Mutating an antibody Fv against a bacterial PE family protein

The target is a bacterial PE family protein: MFKIEGLEELQQELEEASNAMKGLDGTLGTVSFNPSDPASIEAAIAEFNRLIDERLGMYARNTLVAPLVDQMKEQYRAAILEQAAGARLKGDNG

The starting Fv, numbered sequentially along each chain, is: VH: QVQLVQSGAEVKKPGESLKISCKGSGYTFTDYWIGWVRQKPGKGLEWVGIIYPEDSQTRYSPSFQGLVTFSADKSSSTAYLQWSSLQASDTAIYYCARPLSRFFPGNLAVWGQGTTVTVSS VL: QSVLTQPPSASGTPGQRVTISCSGGSSNIAVLLINWYQQLPATAPKLLIYNDDKRPSGVSDRFSGSKSGTSASLAISGLQSVDEADYFCAAGAFGVPYALFGGGTKLTVL

The predicted pose of the binder on its target:
């Protein structure tokens, strides 16, 4: 595990982290799911968990990325659930 | 309206402890990181670090690692910044801030009014 | 030691377009996301520009951001006396809970 000693080293770590995270930016919009079907929602969550593991797993030595795996999974799960709830409310009655 | 309201100004002596607060309202407190930023008199902005209140996950700037502690109380929607032993060089204004969105924790959009901490003998 | 370098001061007259630069040290900041903050005297900072070139709701379109491989710029068109403030760039990334601030630029409106 690398130790960040100062702001210049942090900037270098941040540059690598930015490249790693760009593959995930916008991913939420590329997975379709049926907001009224719990199995479809769970499948979307599982797919994003897999994409996060695949993209970030190779950055284990980056001190900014390694601890974000679970955080990003939770953020995408929350976003999917919000989208599903919003679509059901509009579909029920608009 | 999303708001962050910080505790009042503090005057302390070197070696004393201090805990200052930042209370969030108008949004789901546990959904967003809370960042801390220092500004010494006449100087620029310095990133102190950030806390995610849901699980108390913290990230400190290298310059502050070991010097301060963040905590959060979910039931009161309040984040805290604390020192175990203040130094004169800790004299500054301390801001808390919330990101614009959950996906860009470093994009600090909603700022508290700042807490002035003065440390002098 | 700021890793993002800004000129310590800038100036202009009302109506002018003024730019403020922000450059990384030895690195190509094209891979980072650059934010800009305005700090009026005795107030908390205000987010003006995020993710290089986007404005939060309520920020005048007189403010614009841009970035090239070695630097980022904040442009202020139609300069007004109320724009007299300190301006800070900051670097971050999607999903990453860190930001690095530049040293700041004091803008004077003559």
């Amino acid at each position: 595990m690398f130790k960040i000693e100062g702001l210049e080293e942090l900037q270098q770590e941040l540059e690598e982290a930015s490249n790693a995270m760009k593959g995930l930016d916008g991913t939420l919009g590329t997975v379709s799911f049926n907001p009224s079907d719990p199995a479809s929602i769970e499948a979307a969550i599982a797919e994003f968990n897999r994409l996060i593991d695949e993209r970030l797993g190779m950055y284990a030595r980056n001190t900014l990325v390694a601890p974000l795996v679970d955080q990003m999974k939770e953020q995408y799960r929350a976003a999917i659930l919000e989208q599903a709830a919003g679509a059901r409310l509009k579909g029920d009655n608009g | 309206q999303v708001q962050l309201v910080q505790s009042g100004a503090e005057v302390k002596k070197p070696g004393e402890s201090l805990k200052i607060s930042c209370k969030g309202s108008g949004y789901t407190f546990t959904d967003y990181w809370i960042g801390w930023v220092r500004q010494k008199p006449g100087k620029g902005l310095e990133w102190v670090g950030i806390i995610y209140p849901e699980d108390s996950q913290t990230r400190y700037s290298p310059s502050f690692q070991g010097l301060v502690t963040f905590s959060a109380d979910k039931s009161s929607s309040t984040a805290y910044l604390q020192w175990s032993s203040l130094q004169a060089s800790d004299t500054a204004i301390y801001y808390c801030a919330r990101p614009l969105s959950r996906f860009f924790p470093g994009n600090l959009a909603v700022w508290g009014q700042g807490t002035t901490v003065t440390v002098s003998s | 030691q700021s890793v993002l370098t800004q000129p310590p001061s800038a100036s202009g007259t009302p109506g002018q377009r003024v730019t403020i630069s922000c450059s990384g040290g030895s690195s190509n900041i094209a891979v980072l996301l650059i934010n800009w903050y305005q700090q009026l005297p005795a107030t908390a900072p205000k987010l003006l520009i995020y993710n290089d070139d986007k404005r939060p709701s309520g920020v005048s379109d007189r403010f614009s951001g841009s970035k090239s491989g070695t630097s980022a710029s904040l442009a202020i068109s139609g300069l007004q006396s109320v724009d007299e403030a300190d301006y800070f760039c900051a670097a971050g990334a999607f999903g990453v809970p860190y930001a690095l601030f530049g040293g700041g630029t004091k803008l004077t409106v003559l």

Every structure and effect described here comes from a computer prediction of the interface, not from measurement.

The first candidate changes G to F at light-chain position 95, where glycine grazes target M21, L68 and M72. The predicted strength of binding shrinks sharply, and the complex has no reliable arrangement. Contacts cannot explain the loss, and the starting Fv remains the working design.

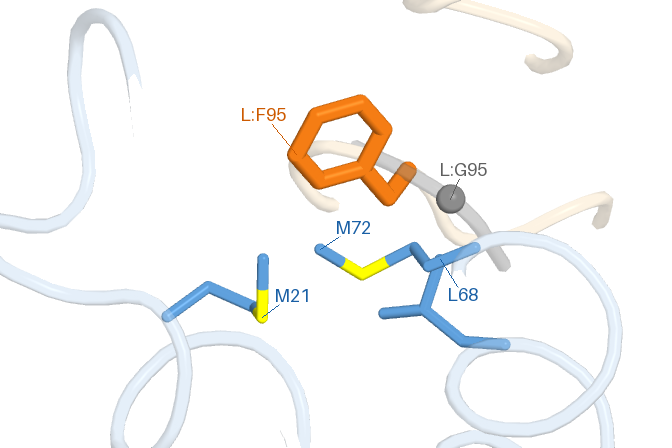
Light-chain G to F at position 95 (old side chain gray, new orange), with target M21, L68 and M72 in blue. Dashes in these pictures mark polar contacts in a single prediction; the text follows the consensus of the predictions, so the two can differ.

The second changes V to P at light-chain position 31. Valine rests against target E15 and N19, and its backbone hydrogen-bonds to target S18. The modelled grip loosens greatly, leaving the placement uncertain. Proline may distort the backbone that makes this bond.

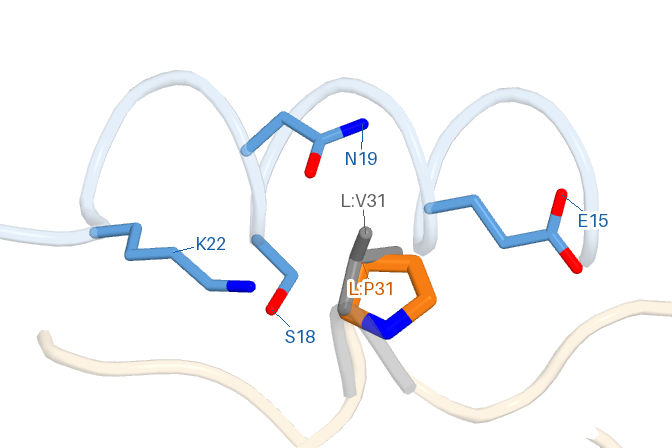
Light-chain V to P at position 31, with target E15, S18 and N19.

Next comes L to G at light-chain position 32, which lies against target L14 and E15. In prediction, this seems to hurt binding badly. No convincing complex forms, probably because glycine gives up the packing and makes the loop more flexible.

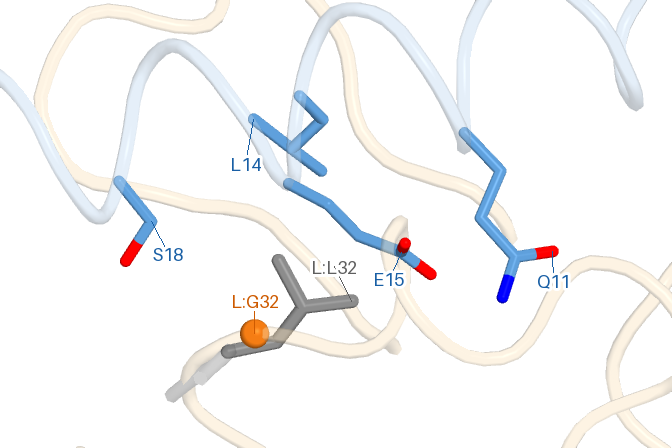
Light-chain L to G at position 32, overlaid on the earlier pose beside target L14 and E15.

The fourth candidate pairs R to K at heavy-chain position 102 with G to F at light-chain position 95. The arginine touches target Q75 and forms a salt bridge with E82, while the glycine offers little contact. Predicted binding strength grows, and both mutations enter the working design. Light-chain F95 lies against target L68, Q71, M72 and Q75, whereas the lysine only brushes Q75 and E82. Heavy-chain Q57 gains a hydrogen bond to target Q71, though heavy-chain W33 and F103 lose contacts. The ring plausibly fills a partly hydrophobic space, but it fares badly alone, so credit belongs to the pair.

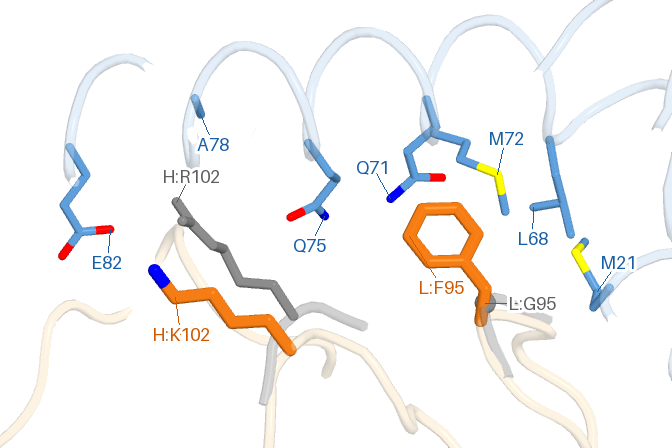
Heavy-chain R to K at position 102 and light-chain G to F at position 95, with target L68, M72, Q75 and E82.

Light-chain position 92, which skims target L14, now goes from G to D. The computed grip loosens severely, with no dependable pose. A charged group is probably unwelcome so near leucine.

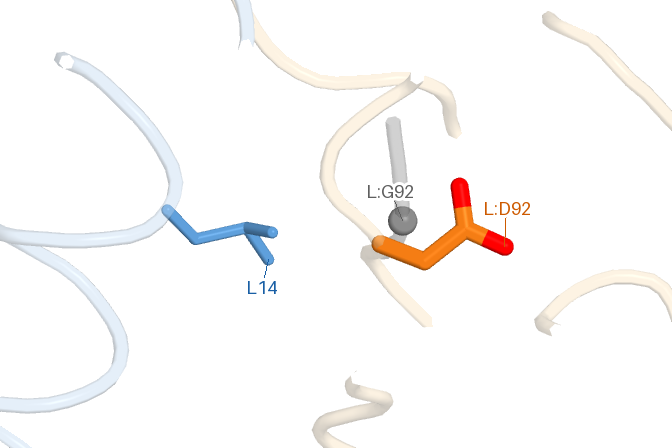
Light-chain G to D at position 92, overlaid on the earlier pose beside target L14.

The sixth candidate changes V to S at light-chain position 31, against target E15 and N19. This seems to help predicted binding and is carried forward. Serine gives up the packing but keeps the backbone bond to target S18. A small hydroxyl side chain may suit these polar neighbours better than a hydrophobic one.

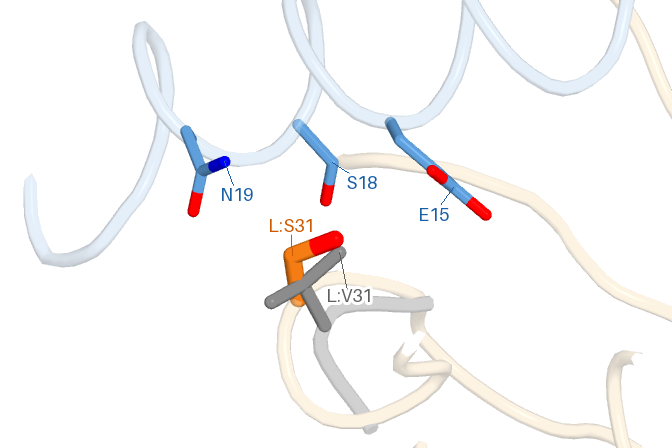
Light-chain V to S at position 31, with target E15, S18 and N19.

The same light-chain position, still bonded to target S18, then goes from S to L. Expected binding strength falls steeply, and the pose becomes unreliable. Leucine is likely too large and greasy for this polar patch.

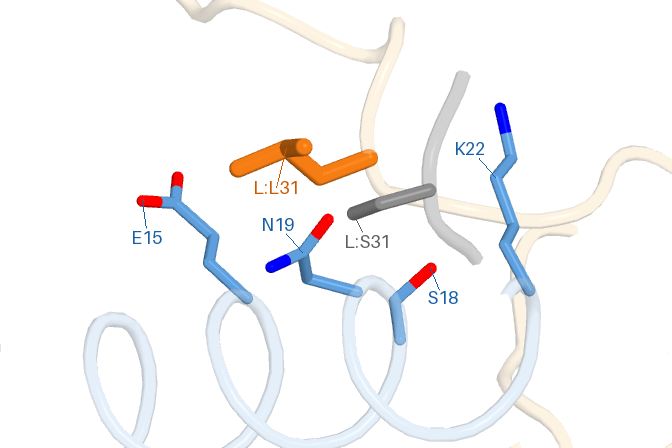
Light-chain S to L at position 31, with target E15, S18 and N19.

The eighth candidate combines Y to F at heavy-chain position 52, which grazes target Q71 and Q75, with S to G at light-chain position 31, the partner of target S18. The modelled grip loosens. The phenylalanine brushes only Q75, and glycine keeps the backbone bond. Either lost hydroxyl, or extra loop flexibility, could be responsible.

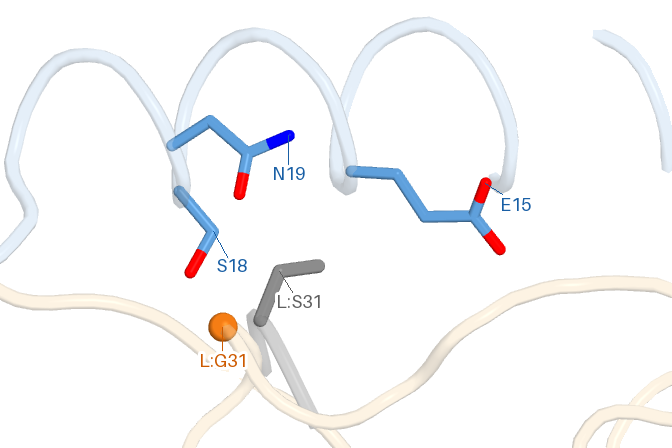
Light-chain S to G at position 31, with target E15, S18 and N19.

The ninth changes Y to I at heavy-chain position 52, near those same glutamines, and N to G at light-chain position 28, which skims target E15. The pair seems to hurt computed binding greatly. Both new residues make only glancing contact. Hydrogen bonds vanish from heavy-chain Q57 to target Q71 and from light-chain S27 to target E15, suggesting that the replaced residues help position their neighbours.

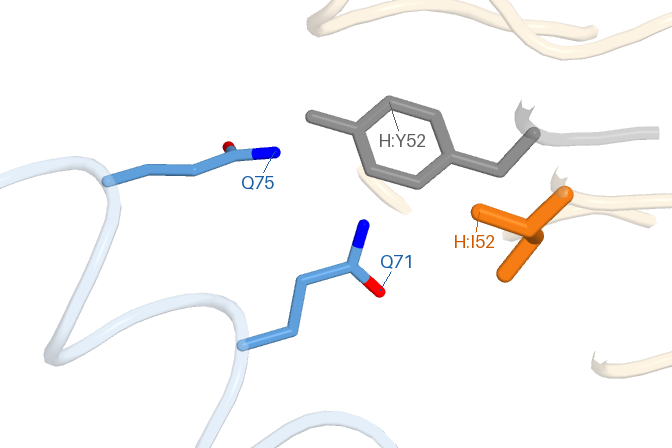
Heavy-chain Y to I at position 52, with target Q71 and Q75.

Next, F to Q at heavy-chain position 103 accompanies F to Y at light-chain position 94. The former ring meets target Y76, the latter M21 and D25. Predicted binding strength shrinks drastically. Glutamine finds no lasting contact, tyrosine merely grazes M21, and light-chain F95 leaves target L68 and Q71. Added polarity probably disrupts a hydrophobic cluster.

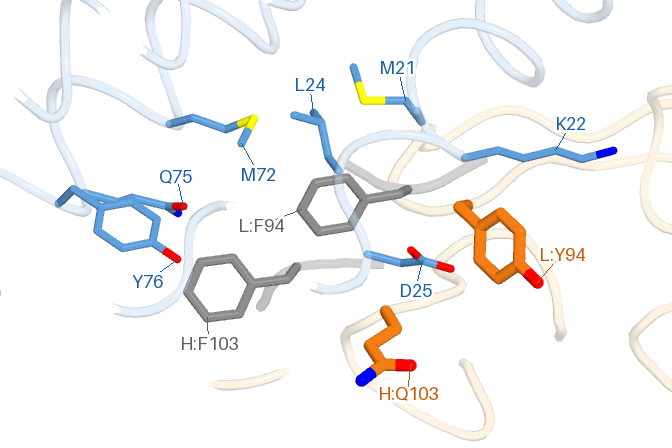
Heavy-chain F to Q at position 103 and light-chain F to Y at position 94, with target M21, D25 and Y76.

The eleventh candidate has two light-chain mutations, S to R at position 27 and V to W at position 96. The serine hydrogen-bonds to target E15, and the valine nestles among target L14, M21, L64 and L68. The expected grip loosens greatly, without a credible pose. Tryptophan may overfill the pocket, although arginine could also contribute.

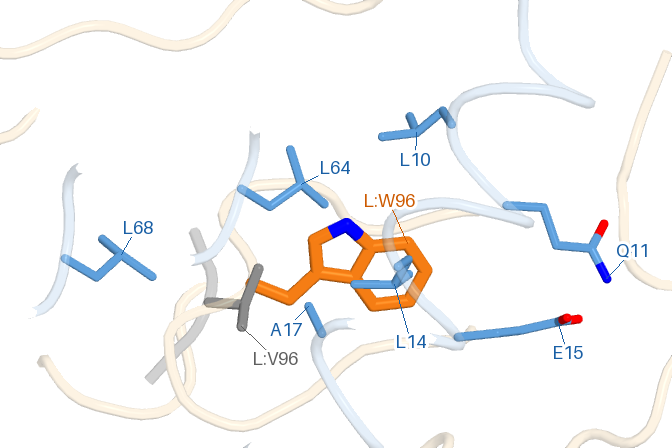
Light-chain V to W at position 96, overlaid on the earlier pose beside target L14, L64 and L68.

Another light-chain pair follows: S to E at position 31, bonded to target S18, and F to L at position 94, against target M21 and D25. In prediction, these seem very harmful to binding, and the placement is unresolved. Glutamate may repel target E15, while leucine may cover less surface than the ring.

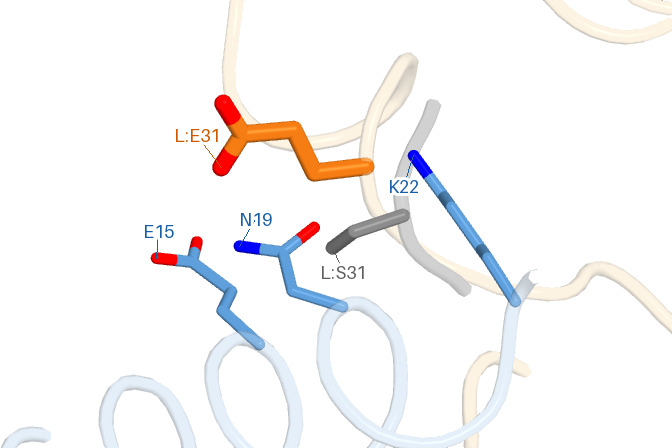
Light-chain S to E at position 31, with target E15, N19 and K22.

The thirteenth candidate changes Q to E at heavy-chain position 57, which hydrogen-bonds to target Q71, and F to G at light-chain position 95, which covers target M21, L68, Q71, M72 and Q75. Computed binding strength drops sharply, and no trustworthy complex emerges. Removing the ring probably leaves a gap, but the new charge may share the blame.

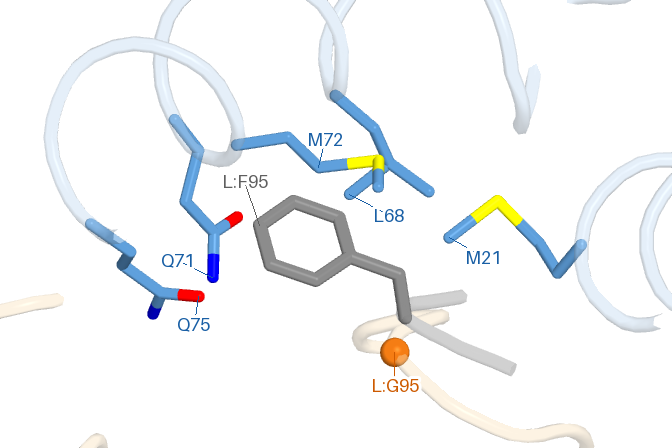
Light-chain F to G at position 95, with target L68, Q71, M72 and Q75.

The fourteenth changes K to R at heavy-chain position 102, which brushes target Q75, and L to F at light-chain position 32, against target L14 and E15. The predicted grip tightens, and this becomes the working design. Arginine restores the salt bridge to target E82, and phenylalanine keeps leucine's partners. Light-chain S31 and the backbone of light-chain N28 gain hydrogen bonds to target E15. The bridge, a better-seated loop or both may explain the gain.

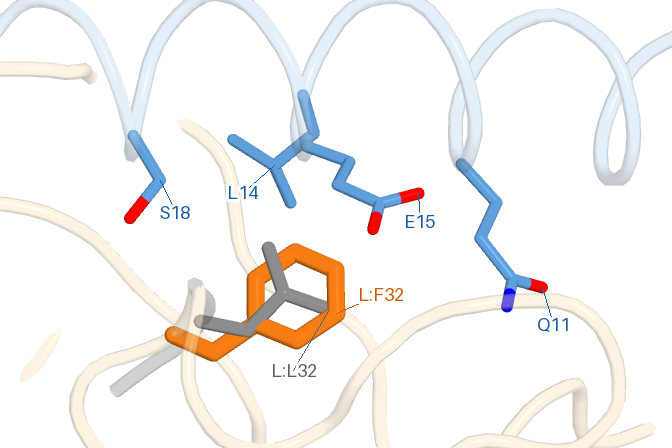
Light-chain L to F at position 32, with target L14 and E15.

Then D to G at heavy-chain position 55, which has no stable target contact, joins F to Y at light-chain position 94, now surrounded by target M21, L24, D25, L28, M72 and Y76. This seems to hurt modelled binding. Tyrosine keeps only D25, and light-chain F95 loses target L68, Q71 and Q75. These losses apparently outweigh gains elsewhere, such as heavy-chain R59 meeting target P67.

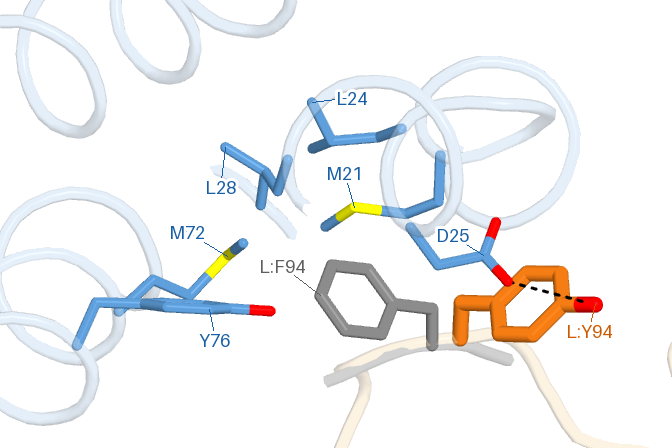
Light-chain F to Y at position 94, with target M21, D25 and Y76.

The sixteenth candidate makes F to Y at light-chain position 94 alone, in the same pocket. Predicted binding strength shrinks. Tyrosine retains only target M21, and light-chain F95 shifts from target L68, Q71 and Q75 toward M21 and L24. One hydroxyl thus appears to unsettle both rings, perhaps because it is costly to bury.

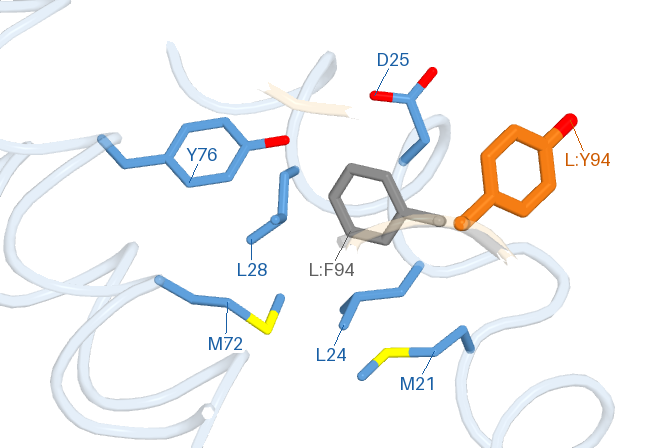
Light-chain F to Y at position 94, with target M21, L24 and M72.

The seventeenth combines F to Y at heavy-chain position 104, against target D25, with F to K at light-chain position 94, in that largely hydrophobic pocket. The computed grip loosens severely, leaving no reliable pose. Burying lysine's charge is a likely cause, though the mutations are not separated.

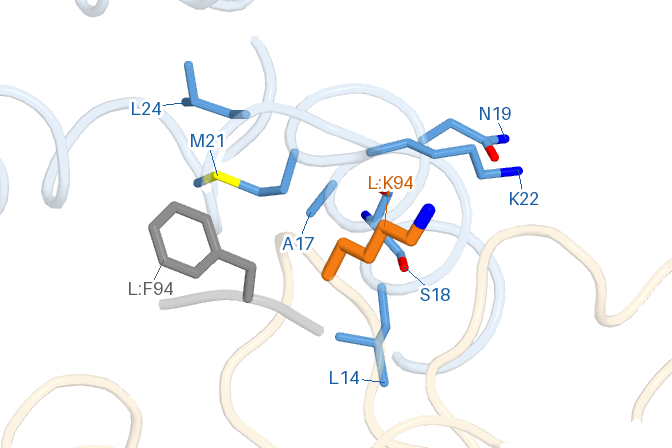
Light-chain F to K at position 94, overlaid on the earlier pose beside target M21 and L24.

The eighteenth changes L to T at light-chain position 33, which scarcely reaches target S18. This seems to hurt predicted binding badly. Threonine holds no contact, light-chain G24 and S27 lose contacts with target Q11, and light-chain N28 loses its bond to target E15. The leucine may support the loop's shape.

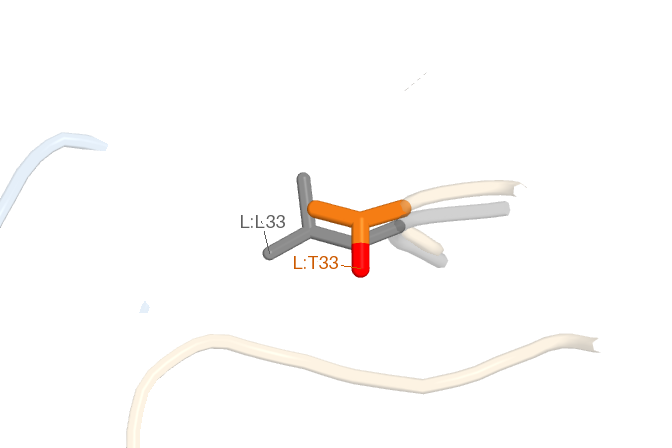
Light-chain L to T at position 33.

The best design is the fourteenth candidate: VH: QVQLVQSGAEVKKPGESLKISCKGSGYTFTDYWIGWVRQKPGKGLEWVGIIYPEDSQTRYSPSFQGLVTFSADKSSSTAYLQWSSLQASDTAIYYCARPLSRFFPGNLAVWGQGTTVTVSS VL: QSVLTQPPSASGTPGQRVTISCSGGSSNIASFLINWYQQLPATAPKLLIYNDDKRPSGVSDRFSGSKSGTSASLAISGLQSVDEADYFCAAGAFFVPYALFGGGTKLTVL

Its net mutations are all in the light chain: V to S at position 31, L to F at position 32 and G to F at position 95. It is predicted to bind far better than the starting Fv, with moderate confidence in the interface.

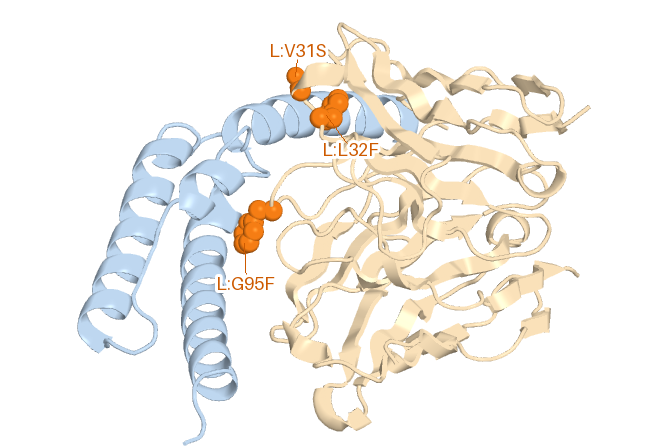
The final complex, with the target pale blue, the binder pale orange and side chains that differ from the start as orange spheres.

The predictions favor a hydrophobic light-chain core against this target's helices: F94 among target M21, L24, L28, M72 and Y76, F95 against L68 and M72, and a compact V96 by L14 and L64. The value of F95 depends on the residues accompanying it. Nearby, they favor small, polar light-chain S31 facing target E15, S18 and N19, a large hydrophobic residue at light-chain position 32, and leucine retained at 33. The favored heavy chain offers Y52 and Q57 for hydrogen bonds to target Q75 and Q71, F103 against target Y76 and, in company with light-chain F32, R102 opposite target E82. In the light chain, the predictions argue against a hydroxyl or charge at 94, proline or bulk at 31, glycine at 32 and aspartate at 92, and against assuming that a residue with little contact is free to change.